# Designing an antibody Fv against a Nostoc MpsC domain

The target is a Nostoc protein containing an MpsC domain, named for a Na+-translocating membrane potential-generating system. The sequence may cover just one domain.

Target sequence: MIQPTLGQLETEISDQVKNLYNQRLGQPPSQIICHFFDNEIVISLENSVTPVEETLLQGGYDNLAEQVRLYLDKLIKPQLKKIIEEIVGKPVLDLMTNTNLATGRTGIIVVLKSII

Starting Fv: VH: EVQLQQSGPELVQPGASVKISCKTSGYTFLDYSIHWVKQSHGKSLEWIGGIFPAIGYTSYKQSFKDKATLTVDKSSSTAYMELNSLTSEDSAVYYCATTGGKYWGQGTLVTVSA VL: DILLTQSPAILSVSPGERVSFSCRASQSTIAAMHWFQQRINGSPRLLIEYTDDLASGIPSRFSGSGSGTDFTLTINSVESEDIADYYCQQRLRFKYTFGSGTKLEIK

Predicted complex (target, then binder):
């Protein structure tokens, strides 16, 4: 087996992030973009808002939908961290998420430990 | 206190199968992977495979792909490893461990009698 | 797959001596190196995580270093309780690899 390229790692992260959102939230993102930038990974998800959250928004319950998303993102964060660590073989020092319910996009910034 | 409690020793005949359990407690089961390690008497540690319960994803060392099957029961926070078509070469102590080997089970001795 | 080669297979030292364990990876990757201790009849125990991070509850006489393909575990002053087998390990793409092991003996 040859050593992985960054592109191979990006693809594996994308695949398992999609799997995680599908398994835990019932909403696989329609597109995932994942890129390494030095000791950070930037992950962008399209269509990450669940049907329940959309229904709440359509009904004018925006604050409740935002609270649902807050806890969903919080719930998924530790699992996401471990998946990424298992793929890249480096410690995840921090993982930050935010979701824009109006557009259905989730941004994730992963900070890895720098060896240098 | 994190604990990984493995099922007891097994004495089995060649050609049989065995299923080893690893019951976990003291942490959030879905947040970590479970990995399995073989150690034949007097030999080094050998990684068999791992499973990530939150997604059901499994990874195996190539030599164990047709030998071992990893599963989990999320409701009981228990991981399982099944070894099939046992031979004397499968006689070993088998360990389960959490992500990165931070916590380990006590080991399960499997003896395949001739 | 990555092969981790540990040398020598056996180290024999006197109490209080400084000892170093070598682990060589067959390829240089982005993965860090981890170290485990296994005493006779015991389960493995994590000593060093991510090359140089001392695991919780591990005495400060243990340290780790290295990069690329060459990694080292060091015990600054060996104690009798350190009699054990020592293994290096890497993790990459959901796969773990253990080294061949080095047995530490006390003269």

The site spans helical residues from L9 to R24 and P78 to V88, plus loop residues at the N-terminus, G89 to P91, K113 and I115. Numbering is sequential along each chain. Antibody residues are labeled heavy-chain or light-chain, and unlabeled contact partners belong to the target.

All structures and binding effects here are computed, not measured. Each step modifies the baseline, meaning the best design so far.

## CDR-L2 and the loop around K90

Step 1 is light-chain Y50K+D52L+R91N. The tyrosine rests against K90 and P91, the aspartate forms a salt bridge with K113, and the arginine grazes G89. Predicted affinity goes down sharply. No reliable complex emerges, perhaps because a lysine now faces target lysines while an acidic partner is gone.

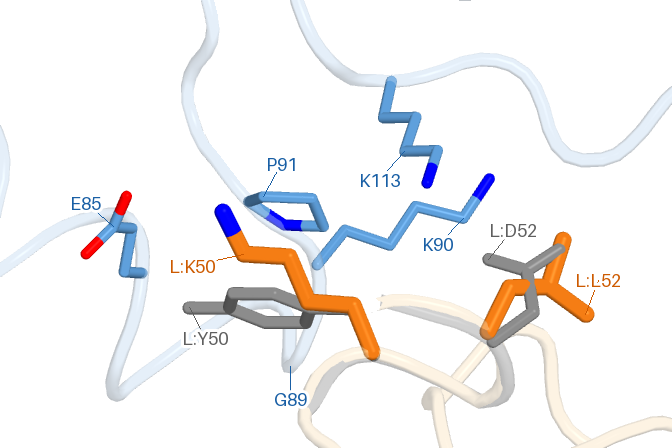
Light-chain Y50K+D52L laid onto the baseline pose near K90, P91 and K113, with old side chains gray, new ones orange and target residues blue. Throughout, dashed lines are the polar contacts of just the one model drawn; the discussion ignores those that don't recur across predictions.

Step 2 combines heavy-chain Y57R with light-chain S28D+Y50E. The old residues touch Q16, Q3 (faintly) and K90/P91, respectively. Modeled affinity is greatly reduced, and the binding mode is uncertain. An acid near K90 sounds attractive, but any benefit it brings fails to rescue this combination.

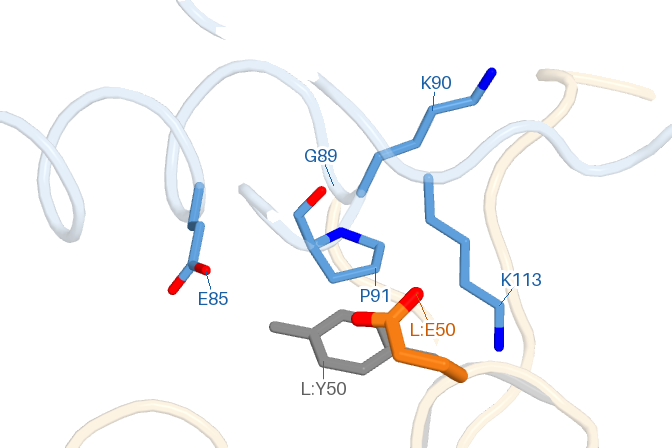
Light-chain Y50E laid onto the baseline pose near K90 and P91.

Step 3 combines heavy-chain A54G with light-chain I30P+Y50L, replacing residues that contact Q79, V88 and K90/P91. The variant is predicted to be a much weaker binder and cannot be placed reliably. Glycine and proline could both disturb loop shape, so the lost tyrosine is only one suspect.

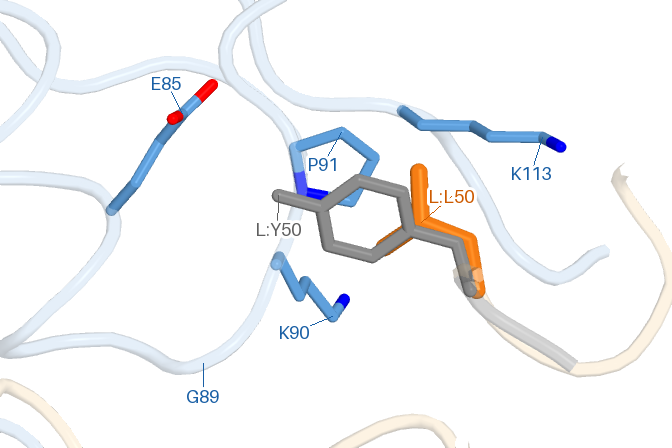
Light-chain Y50L overlaid on the baseline pose beside K90 and P91.

## CDR-L3 and the surface around E86

Step 4 is heavy-chain F52Y with light-chain L92F+R93K. The phenylalanine covers Q79, K82 and I83, and the leucine meets P4 and V88. The arginine lies along P4, L9 and E12, forming a salt bridge with E12. Computed binding drops. The new tyrosine hydrogen-bonds to E86, but heavy-chain S33 and H35 stop doing so. The new phenylalanine adds L9, while the lysine loses P4 and E12. These losses probably outweigh the gains.

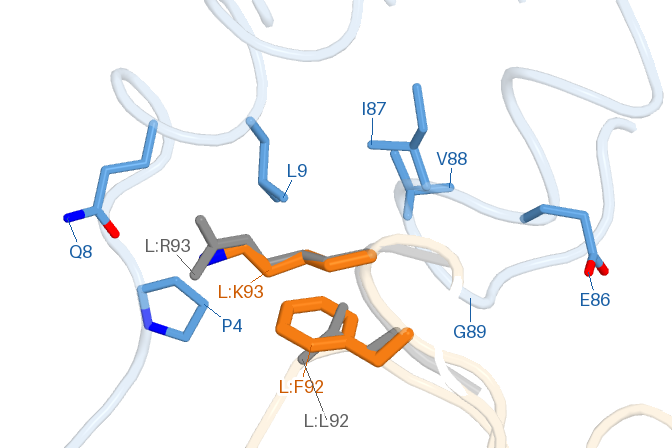
Light-chain L92F+R93K with target P4, L9 and E86 to G89.

Step 5 is light-chain R93K+Y96H, changing the same arginine and a tyrosine that hydrogen-bonds to E86. In the model, this seems to hurt binding. The lysine keeps its backbone bonds to E86 and I87 but again misses E12, and the shorter histidine hardly reaches E86. Either loss could be responsible.

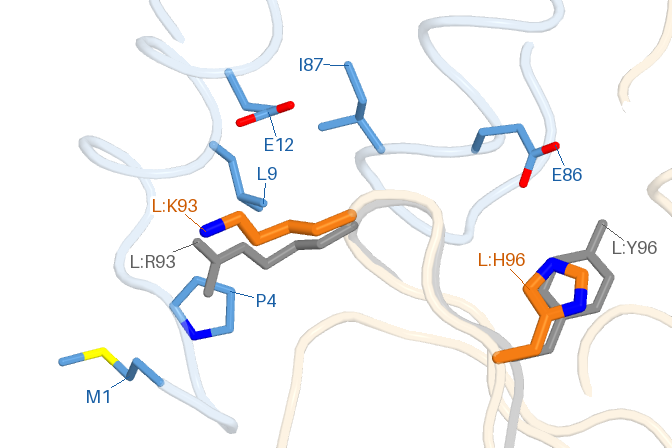
Light-chain R93K+Y96H with P4, L9, E12 and E86.

Step 6 is light-chain A32G+F94M. The alanine shares a backbone hydrogen bond with G89, and the phenylalanine sits against I83, E86 and I87. The pair improves predicted binding and becomes the baseline. Methionine trades I83 for Q16 and keeps the backbone bond to E86, while glycine only brushes G89. Heavy-chain H35 also loses its bond to E86, so the contacts do not readily explain the gain.

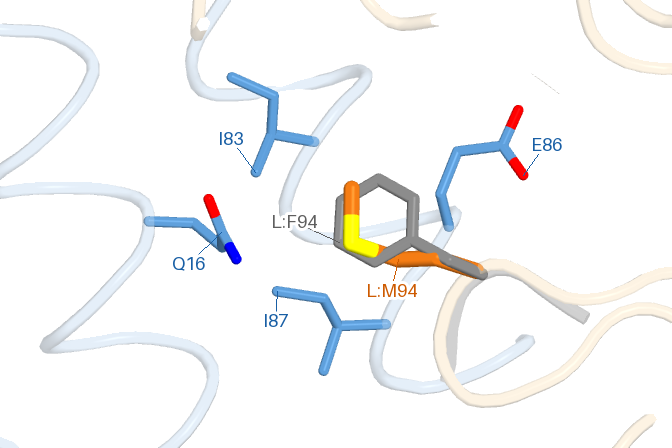
Light-chain F94M among Q16, I83, E86 and I87.

## The light chain from Q3 to K113

Step 7 is light-chain S28M+Y50L+D53W. The serine skims Q3, the tyrosine covers K90 and P91, and the aspartate pairs with K113. Predicted affinity falls steeply, leaving no trustworthy pose. Removing both the ring and a salt-bridging acid plausibly loosens the hold on this lysine-bearing patch.

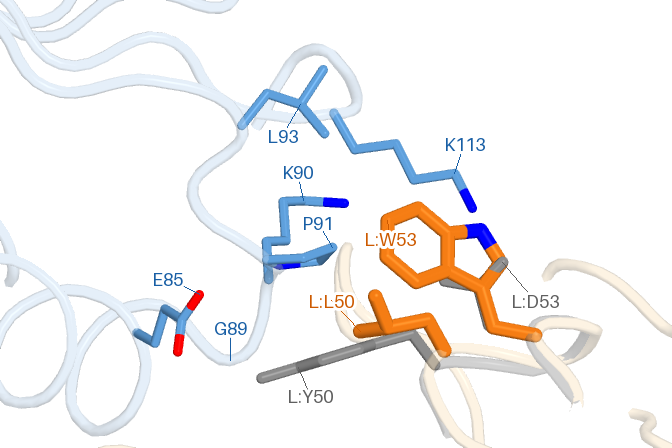
Light-chain Y50L+D53W laid onto the baseline pose near K90, P91 and K113.

Step 8 is light-chain R91M alone, replacing an arginine in marginal contact with G89. Computed affinity is improved, and the substitution joins the baseline. Methionine settles against E86, and heavy-chain H35 regains its hydrogen bond to that glutamate. The arginine has no salt bridge to lose, so a flexible, nonpolar side chain probably fills this space at a lower cost in shed water.

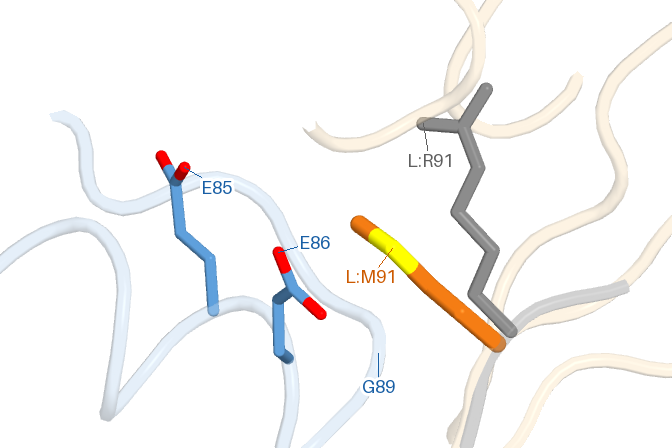
Light-chain R91M beside E85, E86 and G89.

## Both chains along the K82 helix

Step 9 combines heavy-chain Y32E with light-chain R93L+M94F. The tyrosine leans on K82, the arginine touches P4 and forms a salt bridge with E12, and the methionine contacts Q16 and I87. This variant is expected to be a stronger binder, and all three substitutions carry forward.

The glutamate forms a salt bridge with K82. Leucine contacts P4, L9 and E12 and preserves the backbone bonds to E86 and I87. The restored phenylalanine covers I83, E86 and I87, while heavy-chain F52 returns to Q79, K82 and I83. Credit cannot be divided, but the E12 salt bridge appears dispensable here. Leucine may suit the patch because, unlike lysine, it keeps contact across all of it.

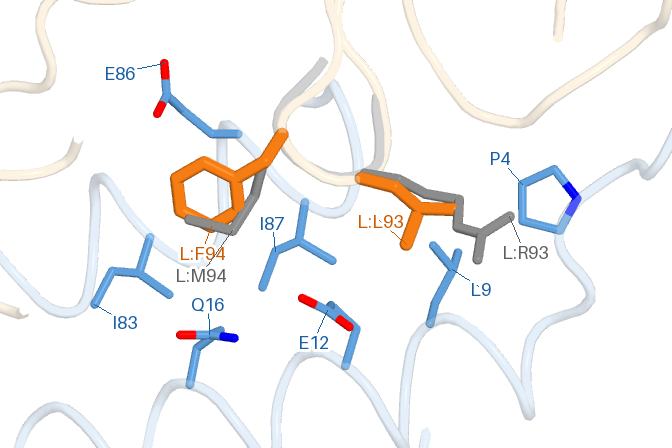
Light-chain R93L+M94F with P4, L9, E12, I83, E86 and I87.

## CDR-L2 and the heavy-chain loops

Step 10 pairs heavy-chain Y57W with light-chain Y50T. The first tyrosine touches Q16, and the second now spans G89, K90 and P91. Predicted binding stays about level, so the baseline stands. Tryptophan extends to I83, E86 and I87, but light-chain F94 loses I83 and I87. Threonine gives up G89 and gains a backbone hydrogen bond with K113. Gains and losses may cancel.

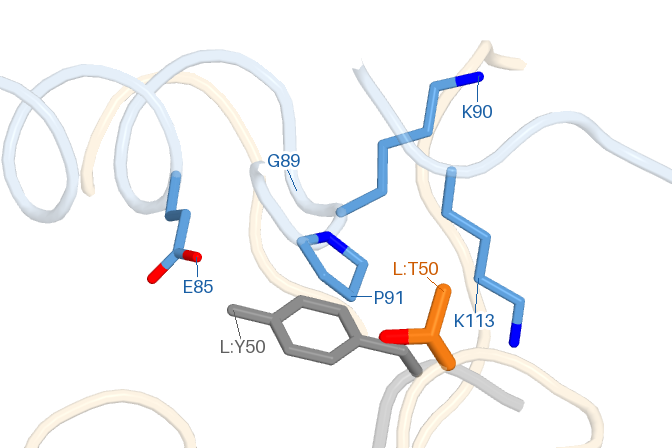
Light-chain Y50T near G89, K90, P91 and K113.

Step 11 is light-chain Y50I alone, replacing the ring across G89 to P91. By prediction, it appears to hurt binding. Isoleucine keeps K90 and P91 and reaches I115, but loses G89. Light-chain M91 also leaves E86, and heavy-chain I55 leaves I83. Hydrophobicity alone seems insufficient at this position.

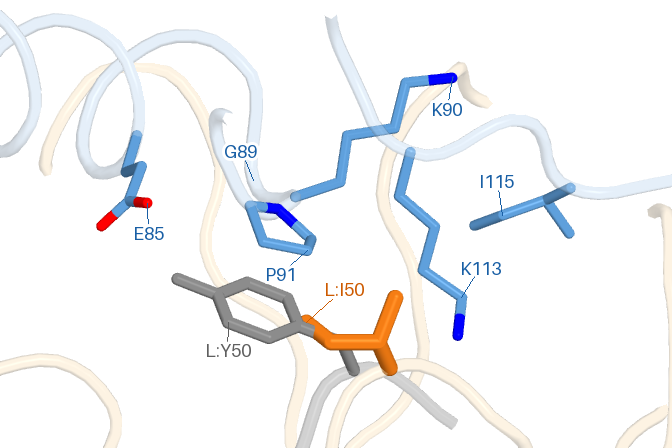
Light-chain Y50I near K90, P91 and I115.

Step 12 combines heavy-chain I55F+Y57D with light-chain Y96D. The isoleucine nestles against N19, L20 and I83, and the tyrosines contact Q16 and hydrogen-bond to E86, respectively. The set severely impairs modeled binding, with no dependable pose. A likely contributor is the exchange of a hydrogen-bond donor for a negative charge near E86.

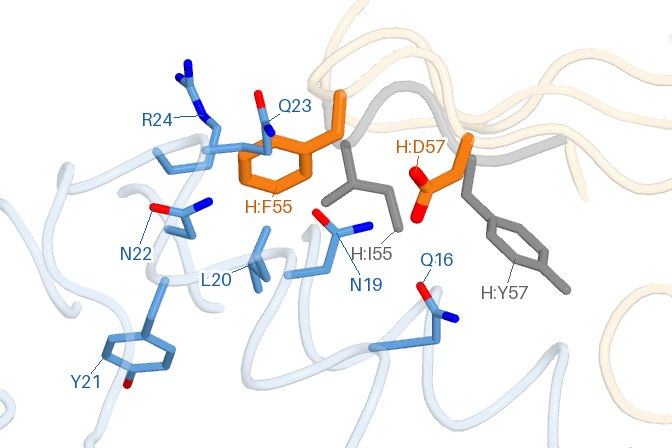
Heavy-chain I55F+Y57D laid onto the baseline pose near Q16, N19 and L20.

Step 13 is heavy-chain L30Q+D31A with light-chain A31D. The leucine grazes R24 and Q79, the aspartate touches P78 and hydrogen-bonds to Q79, and the alanine sits against G89. Predicted affinity goes far down, and the complex is unresolved. The new alanine cannot replace the side-chain bond to Q79, and the new aspartate may fit poorly against G89.

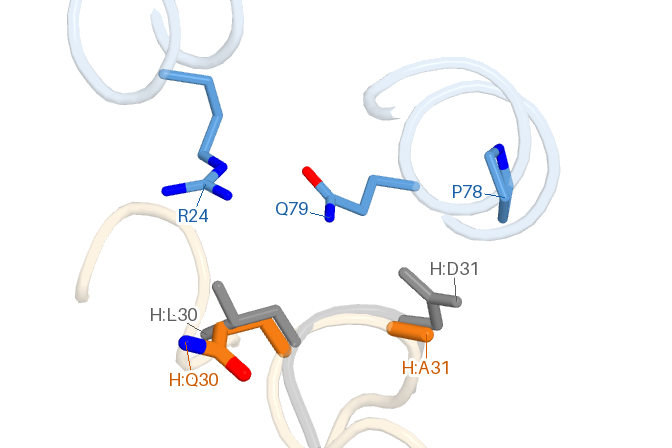
Heavy-chain L30Q+D31A overlaid on the baseline pose by R24, P78 and Q79.

## The light chain around G89

Step 14 is light-chain Y50Q alone, again replacing the tyrosine over G89 to P91. Expected affinity is reduced. Glutamine keeps K90 and P91 and adds a backbone hydrogen bond with K113, but loses G89. As in step 11, the outlying contacts to E86 and I83 slip. A broad, flat ring may seat the Fv better than either replacement.

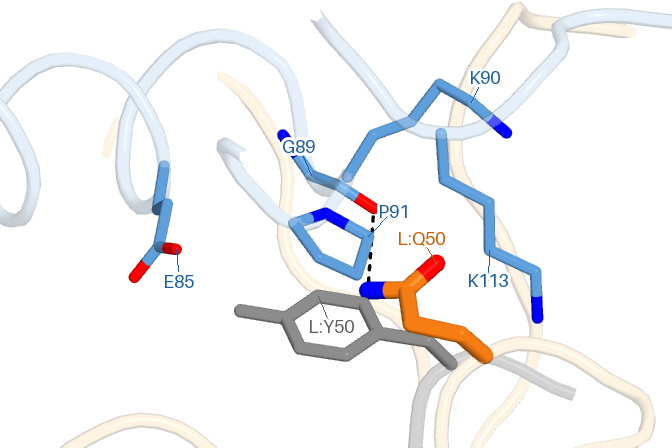
Light-chain Y50Q near G89, K90, P91 and K113.

Step 15 is light-chain S28E+M91D+L93V. The serine lightly touches Q3, the methionine rests on E86, and the leucine covers P4, L9 and E12. The variant is computed to be a far weaker binder, with no credible placement. Aspartate could repel E86, and valine may be too short for its patch, though neither is tested alone.

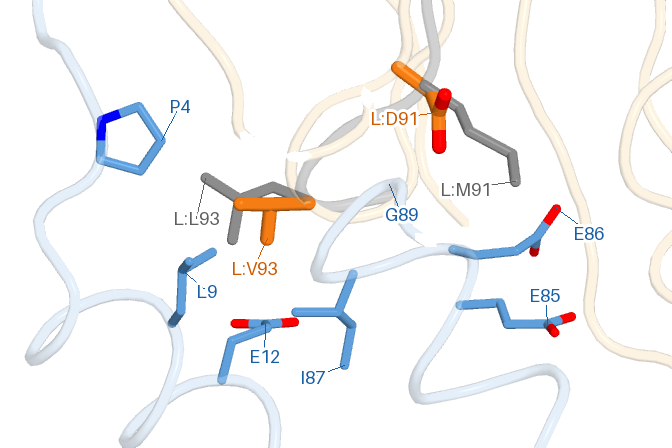
Light-chain M91D+L93V laid onto the baseline pose near P4, L9, E12 and E86.

## What the target wants

The best design comes from step 9 and carries heavy-chain Y32E with light-chain A32G+R91M+R93L. It is predicted to bind far better than the starting Fv, with a confidently modeled interface.

Final Fv: VH: EVQLQQSGPELVQPGASVKISCKTSGYTFLDESIHWVKQSHGKSLEWIGGIFPAIGYTSYKQSFKDKATLTVDKSSSTAYMELNSLTSEDSAVYYCATTGGKYWGQGTLVTVSA VL: DILLTQSPAILSVSPGERVSFSCRASQSTIAGMHWFQQRINGSPRLLIEYTDDLASGIPSRFSGSGSGTDFTLTINSVESEDIADYYCQQMLLFKYTFGSGTKLEIK

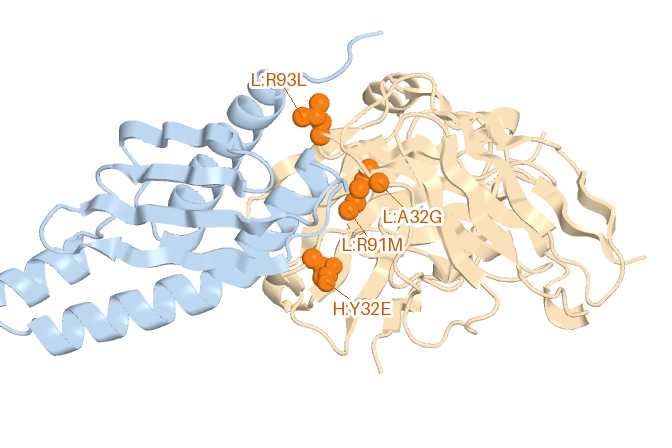
The final complex, with the target pale blue, the Fv pale orange and side chains that differ from the start as orange spheres.

The predictions favor an interface centered on E86, with hydrogen bonds from heavy-chain S33 and H35 and light-chain Y96, and nonpolar light-chain M91 alongside. Light-chain L93 and F94 bond to the target backbone while covering the P4/L9 and I83/I87 patches. Heavy-chain F52 and I55 add hydrophobic cover around I83, and heavy-chain D31 hydrogen-bonds to Q79.

Acids sit opposite lysines in the favored design: heavy-chain E32 at K82, and light-chain D52 and D53 at K113. Light-chain G32 lies against the G89 backbone, and tyrosine remains the best-supported choice at light-chain 50.

The clearest substitutions to avoid are light-chain Y50I and Y50Q. On weaker evidence from combined substitutions, the predictions also disfavor lysine at light-chain 93, acids beside E86, and removing the partners of K113 or Q79.